The nanobody studied here covered a surface made up of a loop, the strand that follows it and the start of a helix on a Roadblock/LAMTOR2 domain-containing protein from the candidate phyla of Bacteria. All structures were predicted, and every outcome reflects a computed assessment of the interface rather than a binding experiment.

Target sequence: MKIDDFTKIPRVLGAGLVSEDGFIIEGQAKFEYDTEKLGAIAARVVNRIKNSLGVAKASAIIYTKDNVLFLRDSADGIAFVICQKDANVGLVKIRLDKFA

Starting nanobody: EVQLVESGGGLVEAGGSLRLSCVASGLTFSRSAIAWFRQVPGQEREFVSHIYRIDDSTYYADSVKGRFTISRDNAKNAMYLQMNELKPDDTAVYYCAAVDVRLTDSGLYTWKLFWGQGTQVTVSS

Predicted structure:
């Protein structure tokens, strides 16, 4: 599953892959600068969870008023997906779990 | 075609300094996220430093903070890494990286990562 495939899912606004230090590696989104900052935030959140719990891998689903944000460790960095709140959360999670 | 060309690597004694340069063609650094990575053979590529595209803020790996400074010169379409107080552990191939942001015909922004060829930095004790 590639980053570009996530924006084909209904209600998905963007997806990306970021290094552990917050540098965006690749991405696709309907908005320009928020995706880069979102990736940096994703890296910080995942790293804070890993450090606080002493674990090597972490993932999260974060709900806000208008959006759902998915974060997942992967071999090549931290993947993130941002969706509208009415997105199919289960479908997005299944697709993200297949992302290497 | 995008090309990133690094220069400035070499052999230096511990405690010394080097300045790496990366010159780009086919993309514009002022509109790119730009970074330095390094790699020791047999290990994964390690983040060194980057400049955020939108606000020009800088970020450094803990191992180089206070010793290395990333900068860019938009007029020359160039990025630099000033490396001071070099240690043997800084020995690696240093890679310039840039992310080009493009708007597709379907109205999507895409981020595409490009790498330079690398330049060897060797720090002797």
């Amino acid at each position: 599953m590639k980053i570009d495939d996530f924006t084909k899912i209904p209600r998905v606004l963007g997806a990306g892959l970021v290094s552990e230090d917050g540098f965006i590696i690749e991405g696709q989104a309907k908005f320009e600068y928020d995706t880069e900052k979102l990736g940096a935030i994703a890296a910080r959140v995942v790293n804070r969870i890993k450090n606080s719990l002493g674990v090597a891998k972490a993932s999260a689903i974060i709900y806000t008023k208008d959006n759902v944000l998915f974060l997942r460790d992967s071999a090549d960095g931290i993947a993130f997906v941002i969706c509208q709140k009415d997105a199919n959360v289960g479908l997005v999670k299944i697709r993200l779990d297949k992302f290497a | 075609e995008v090309q990133l060309v690094e220069s400035g690597g070499g052999l230096v004694e511990a405690g010394g300094s080097l300045r790496l340069s990366c010159v780009a063609s086919g993309l514009t650094f002022s509109r790119s996220a730009i970074a330095w990575f390094r790699q020791v053979p047999g290990q994964e590529r390690e983040f060194v430093s980057h400049i955020y595209r939108i606000d020009d803020s800088t970020y450094y790996a803990d191992s180089v903070k206070g010793r290395f400074t990333i900068s860019r010169d938009n007029a020359k379409n160039a990025m630099y890494l000033q490396m001071n107080e070099l240690k043997p552990d800084d020995t690696a191939v240093y890679y310039c990286a840039a992310v080009d942001v493009r708007l597709t015909d379907s109205g999507l922004y895409t981020w595409k990562l490009f790498w330079g060829q690398g330049t060897q930095v060797t720090v002797s004790s």

Residues are numbered sequentially along each chain, not by an antibody scheme. Initially, the binder surrounded Phe23 of the target's loop, CDR3 ran along the strand from Ile25 to Ala29, and CDR2 met the helix near Glu36. Each design was made by editing the best binder so far, called the reference, and was compared with it.

## Design 1

Tyr52→Phe in CDR2 left the modelled interface essentially unchanged, and the starting nanobody remained the reference. Both rings lay against Glu36 and Ala40 of the target helix, suggesting that the tyrosine hydroxyl contributed little.

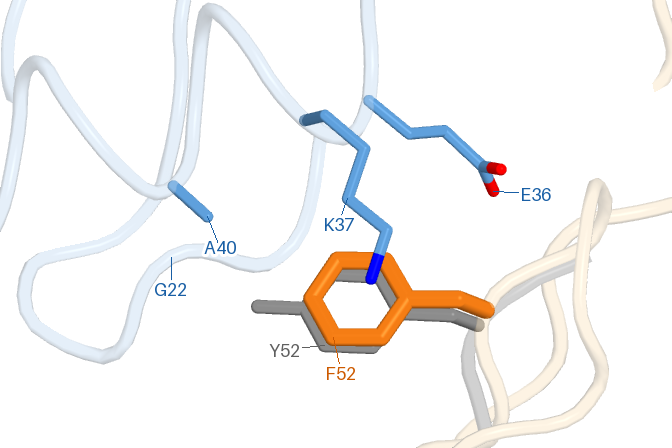
Tyr52→Phe near target Gly22, Glu36, Lys37 and Ala40, with the old side chain in gray, the new in orange and target residues in blue. Each close-up shows one of several predicted models, with close polar atoms joined by dashes; the description keeps to bonds found in a majority of the models.

## Design 2

With Val99→Leu, Leu108→Gln and Tyr109→Met in CDR3, the modelled interface deteriorated sharply, and the edits were discarded. Val99 had touched target Phe23 and Ile24, Leu108 had met Gln28 and Lys30, and Tyr109 had covered Lys30 to Glu32 while pairing with the backbone of Ala29. The edited binder could not be placed reliably, so its contacts and the responsible edit remained unknown.

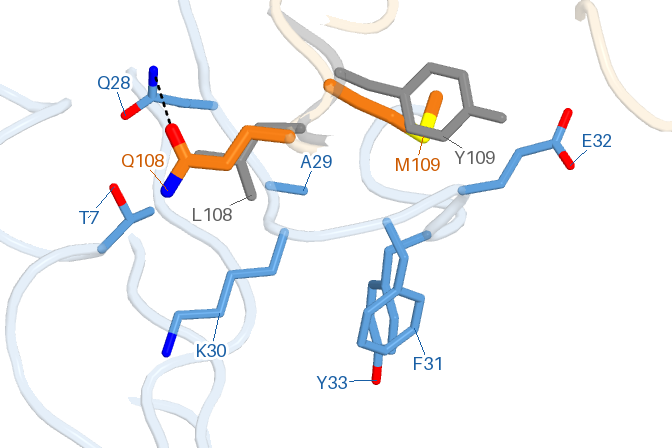
Tyr109→Met and Leu108→Gln with target Thr7 and Gln28 to Tyr33.

## Design 3

Arg53→Leu in CDR2 improved the modelled interface and gave a new reference. Arginine had formed a salt bridge with target Glu36. Leucine gave this up, kept the backbone hydrogen bond to Glu36 and settled against Tyr33. Binder Ile54 gained its own backbone bond to Glu36, while Trp111 traded target Gln28 and Ala29 for Glu36. Nonpolar contact and backbone bonding may have been worth more than an ion pair competing with water.

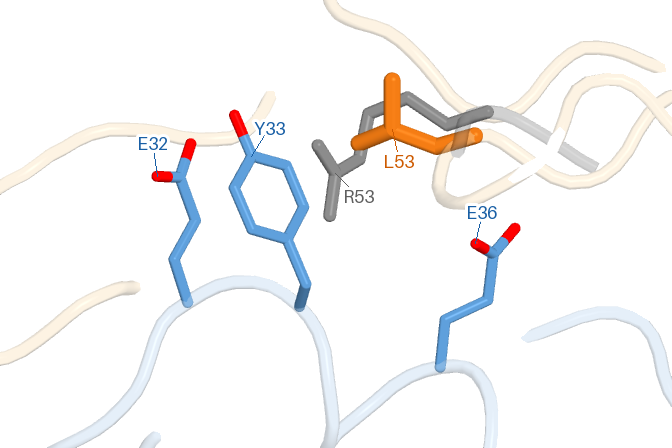
Arg53→Leu beside target Glu32, Tyr33 and Glu36.

## Design 4

Ala33→Arg in CDR1, with Leu108→Tyr and Thr110→Ser in CDR3, caused the modelled interface to deteriorate, and none was kept. Arg33 reached target Phe23 and Ile24, which alanine had only grazed, and formed a salt bridge with Glu36. Tyr108 added contact with Ala29 and a hydrogen bond to the Thr7 backbone. However, Ser110 largely lost threonine's contact with Gln28, and binder Trp111 moved from Glu36 back to Gln28 and Ala29. Added contacts were evidently not enough, although no edit could be singled out.

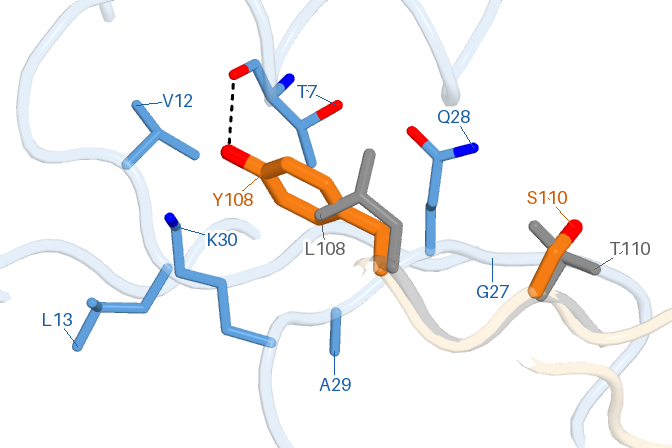
Leu108→Tyr and Thr110→Ser with target Thr7, Val12, Leu13 and Gly27 to Lys30.

## Design 5

The combination of His50→Ile and Ile54→Phe in CDR2 with Leu113→Tyr in CDR3 brought a large deterioration of the modelled interface and was dropped. Ile50 still met target Phe23, Phe54 still met Tyr33, and Tyr113 exchanged Ile25 for Ile24. Binder positions 53 and 54 both lost their backbone hydrogen bonds to Glu36, despite a new salt bridge between binder Asp55 and target Lys37. CDR2 may have been displaced along the helix, though by which edit was unclear.

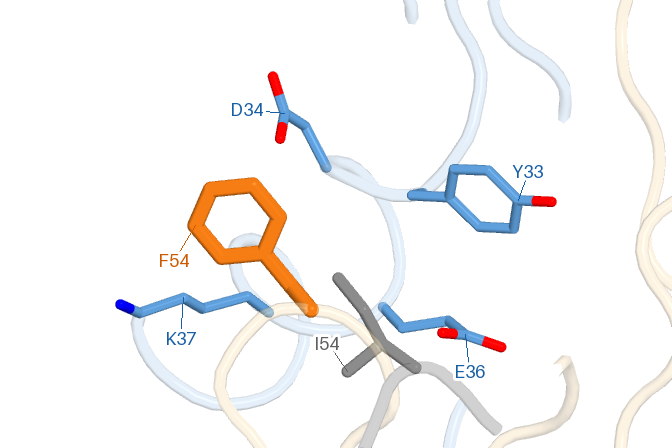
Ile54→Phe with target Tyr33, Asp34, Glu36 and Lys37.

## Design 6

After Ala35→Leu in CDR1, the modelled interface deteriorated, so alanine was retained. Either side chain touched target Phe23, but with leucine present, binder Val99 lost Phe23, Tyr52 lost Ala40 and Trp111 shifted away from Glu26. The larger residue probably crowded the pocket holding the target's ring.

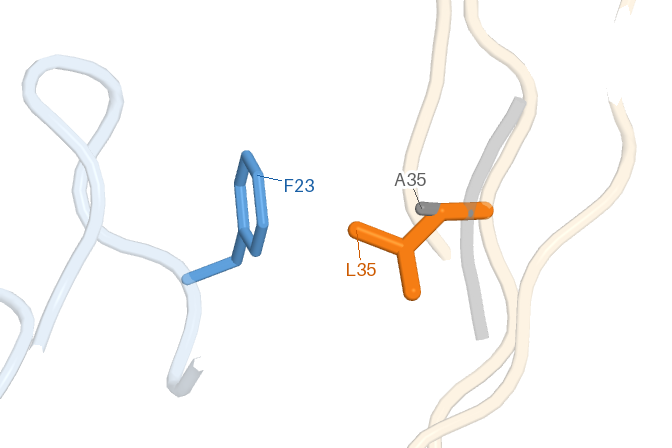
Ala35→Leu next to target Phe23.

## Design 7

Tyr59→Met in CDR2 made no appreciable difference to the modelled interface and was not adopted. Methionine only brushed target Asp21, against which tyrosine had rested, and binder Tyr52 gained contact with Gly22. The ring's contact with Asp21 therefore appeared dispensable.

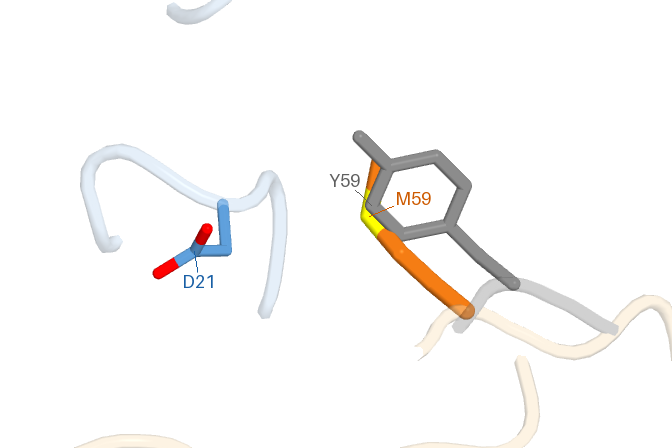
Tyr59→Met near target Asp21.

## Design 8

The modelled interface deteriorated with Val99→Ile in CDR3, and valine stayed. Isoleucine touched the same target residues, Phe23 and Ile24, while binder Trp111 lost contact with Glu26. The contacts explained little, but a site too snug for an extra carbon would fit the result.

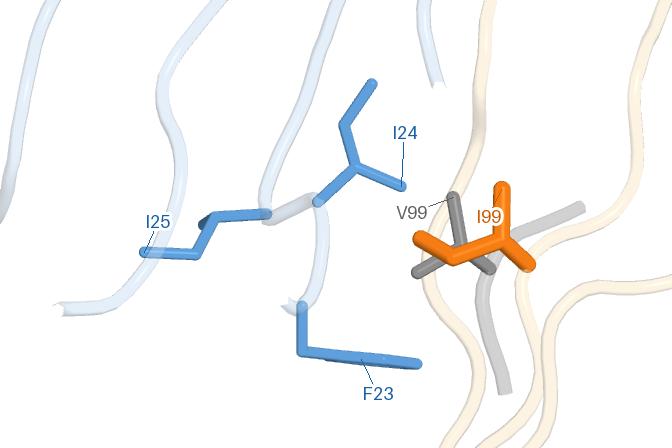
Val99→Ile against target Phe23, Ile24 and Ile25.

## Design 9

Tyr59→Lys in CDR2, together with Val99→Ile and Tyr109→Arg in CDR3, led the modelled interface to deteriorate markedly, leaving the reference as it was. Lys59 added a hydrogen bond to the backbone of target Asp21, and Ile99 kept valine's partners. Arg109 preserved the pairing with Ala29 and bonded to the Phe31 backbone, but lost tyrosine's contact with Lys30 and Glu32. Since Val99→Ile alone had cost less, the other edits probably added to the damage, perhaps through loss of the broad ring at 109.

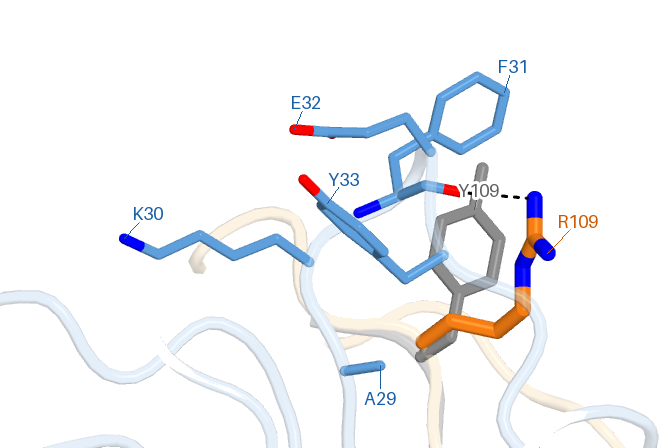
Tyr109→Arg alongside target Ala29 to Tyr33.

## Design 10

Ile54→Phe in CDR2, now made alone, improved the modelled interface and was carried into the reference. The backbone hydrogen bond to target Glu36 persisted, and the side chain moved from Tyr33 to lie over Glu36 and Lys37. A flat ring plausibly covered the aliphatic stems of these charged residues well. This pointed to His50→Ile, Leu113→Tyr or the combination as the problem in design 5.

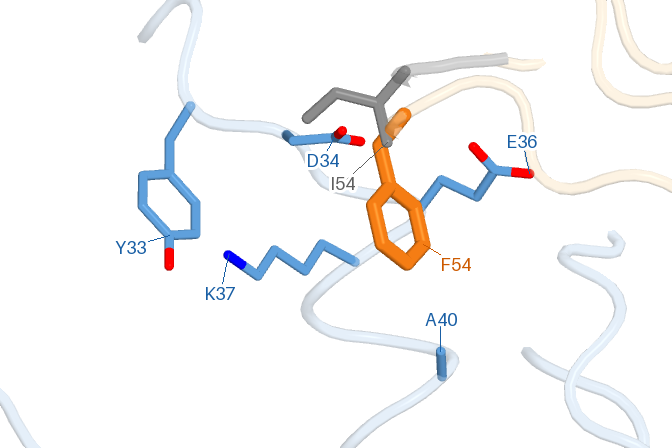
Ile54→Phe with target Tyr33, Asp34, Glu36, Lys37 and Ala40.

## Design 11

When Leu53→Arg and Phe54→Ile in CDR2 were combined with Trp111→Phe in CDR3, the modelled interface deteriorated greatly, and all were rejected. The backbone bonds to target Glu36 survived, but Arg53 formed no salt bridge, and neither Ile54 nor Phe111 retained its predecessor's side-chain contact with Glu36. Phe111 otherwise sat on the strand as tryptophan had. Reversing two favorable edits could account for the decline, so the effect of Phe111 remained open.

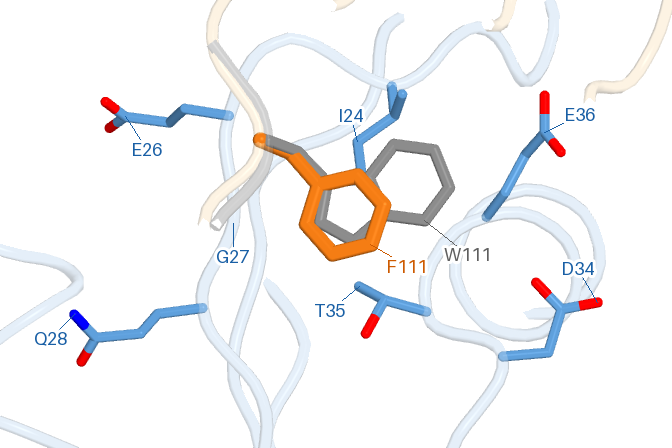
Trp111→Phe with target Ile24, Glu26 to Gln28 and Asp34 to Glu36.

## Design 12

Leu53→Met in CDR2 left the modelled interface about level, and the reference kept leucine. In this setting both residues engaged target Glu36 through the backbone alone, which may explain why these nonpolar side chains were interchangeable.

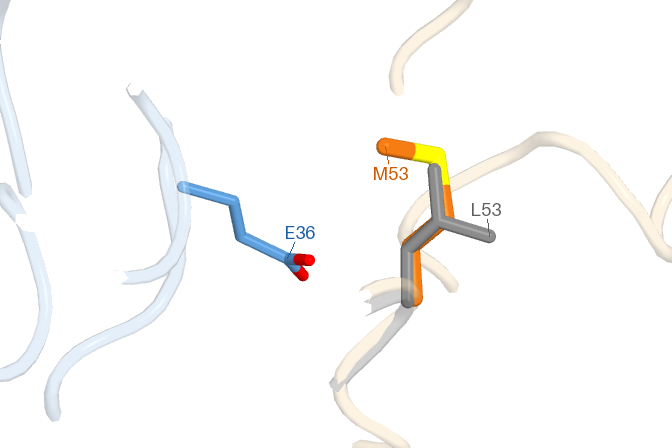
Leu53→Met beside target Glu36.

## Design 13

Tyr59→Ser in CDR2, with Leu108→Ile and Tyr109→Ala in CDR3, produced a deterioration in the modelled interface and was set aside. Ser59 scarcely reached target Asp21, while Ile108 added Ala29 to leucine's partners. Ala109 maintained the backbone pairing with Ala29 but no longer covered Phe31 and Glu32, although binder Gly107 gained a backbone bond with Phe31. Given the tolerance seen at 59, removal of the Tyr109 ring was a plausible but unproven cause.

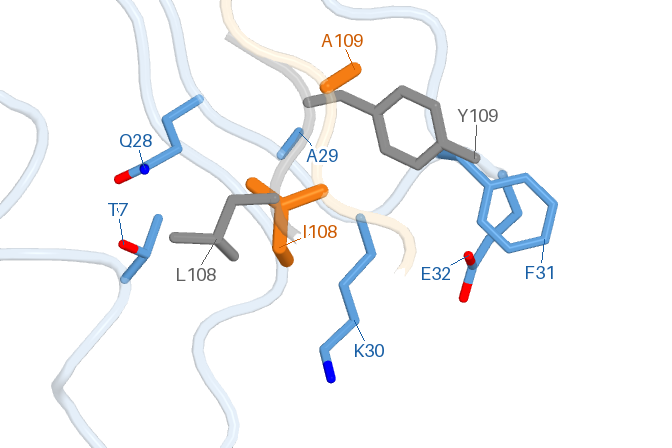
Tyr109→Ala and Leu108→Ile with target Thr7 and Gln28 to Glu32.

## Design 14

With Leu53→Met in CDR2 and Trp111→Phe and Lys112→Arg in CDR3, the modelled interface improved, and all three entered the reference. Met53 now lay against target Glu32, Tyr33 and Glu36. Phe111 kept the backbone pairing with Gly27 and exchanged contact with Glu36 for Glu32. Arg112 formed a salt bridge with target Asp4, where lysine had found no stable partner, and binder Ala33 and Leu113 gained contact with Phe23. Because Met53 alone had been neutral, the gain probably involved the CDR3 edits, whose contributions could not be separated.

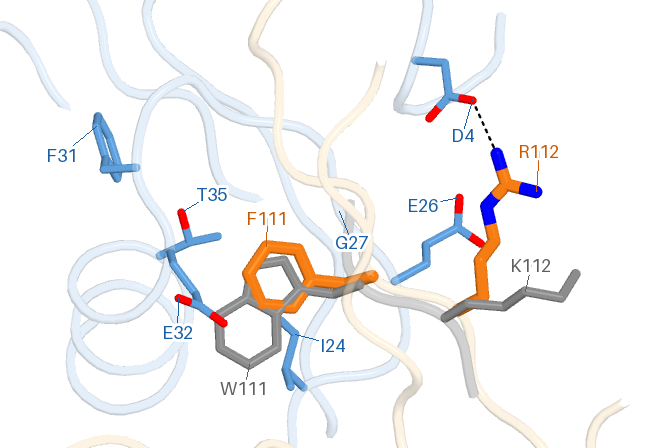
Trp111→Phe and Lys112→Arg with target Asp4, Ile24, Glu26, Gly27, Phe31, Glu32 and Thr35.

## Design 15

Ile34→Glu in CDR1 made the modelled interface deteriorate and was not retained. Neither residue had more than marginal contact with target Phe23, and the only contact lost was between binder Tyr59 and target Asp21. This position usually points into the nanobody core, so a buried charge may have unsettled the neighboring pocket.

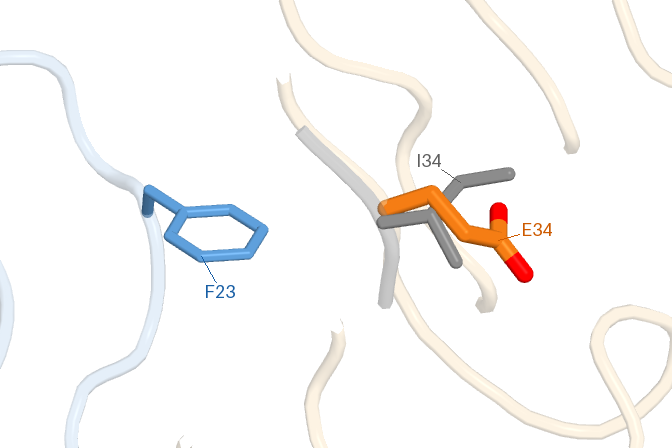
Ile34→Glu near target Phe23.

## Design 16

Leu113→Arg in CDR3 improved the modelled interface, and this design became the reference. Like leucine, arginine rested on target Phe23 and Ile25 and paired with the Ile25 backbone, its aliphatic stem presumably standing in for the nonpolar side chain. No salt bridge appeared, and binder Tyr59, Leu108 and Phe111 lost contact with target Asp21, Ala29 and Glu26, respectively. The contacts thus did not explain the gain, although a positive charge might suit this acidic region.

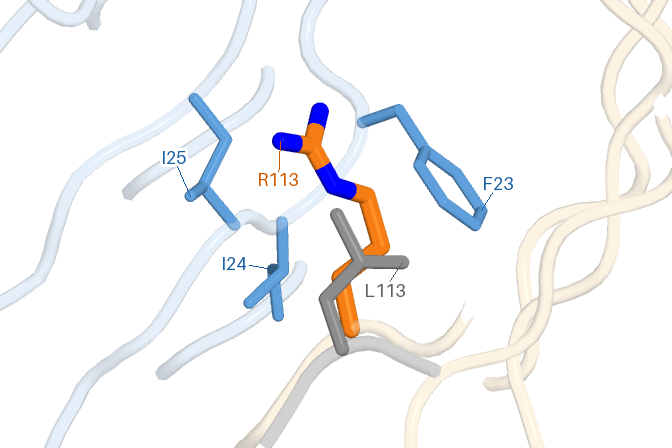
Leu113→Arg against target Phe23, Ile24 and Ile25.

## The final design and the target's preferences

Design 16 was the best overall, with a confidently predicted interface that was greatly improved over the start. It carried Arg53→Met, Ile54→Phe, Trp111→Phe, Lys112→Arg and Leu113→Arg.

Final nanobody: EVQLVESGGGLVEAGGSLRLSCVASGLTFSRSAIAWFRQVPGQEREFVSHIYMFDDSTYYADSVKGRFTISRDNAKNAMYLQMNELKPDDTAVYYCAAVDVRLTDSGLYTFRRFWGQGTQVTVSS

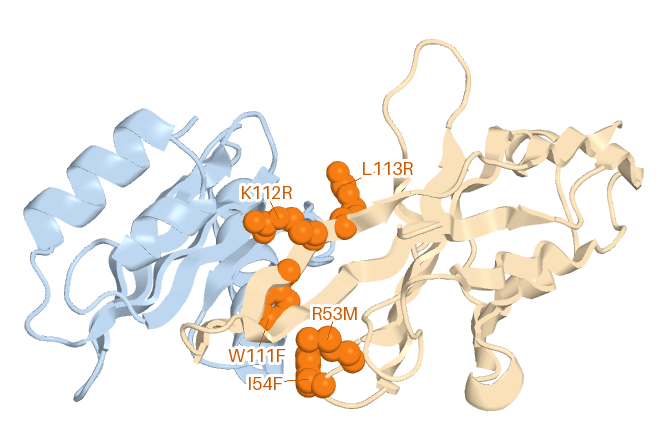
The final complex, with the target in pale blue, the binder in pale orange and side chains differing from the start as orange spheres.

The predictions favored a close-fitting pocket for target Phe23, lined by binder Ala33, Ala35, Phe37, His50, Ala97 and Val99, with small side chains kept at 35 and 99. Along the target strand, they favored CDR3 backbone pairing with Ile25, Gly27 and Ala29, an aromatic residue at 111 and arginine at 113. Arg112, reaching target Asp4, belonged to a favorable combination, and every design that replaced Tyr109 fared worse, although neither position was tested alone.

At the target helix, the models preferred leucine or methionine at binder position 53 and phenylalanine at 54, with their backbone bonds to Glu36 intact. Position 52 accepted tyrosine or phenylalanine, and 59 tolerated methionine. The predictions argued against enlarging residues in the Phe23 pocket, placing a charge at binder position 34 and relying on salt bridges to the helix in place of nonpolar contact and backbone bonding.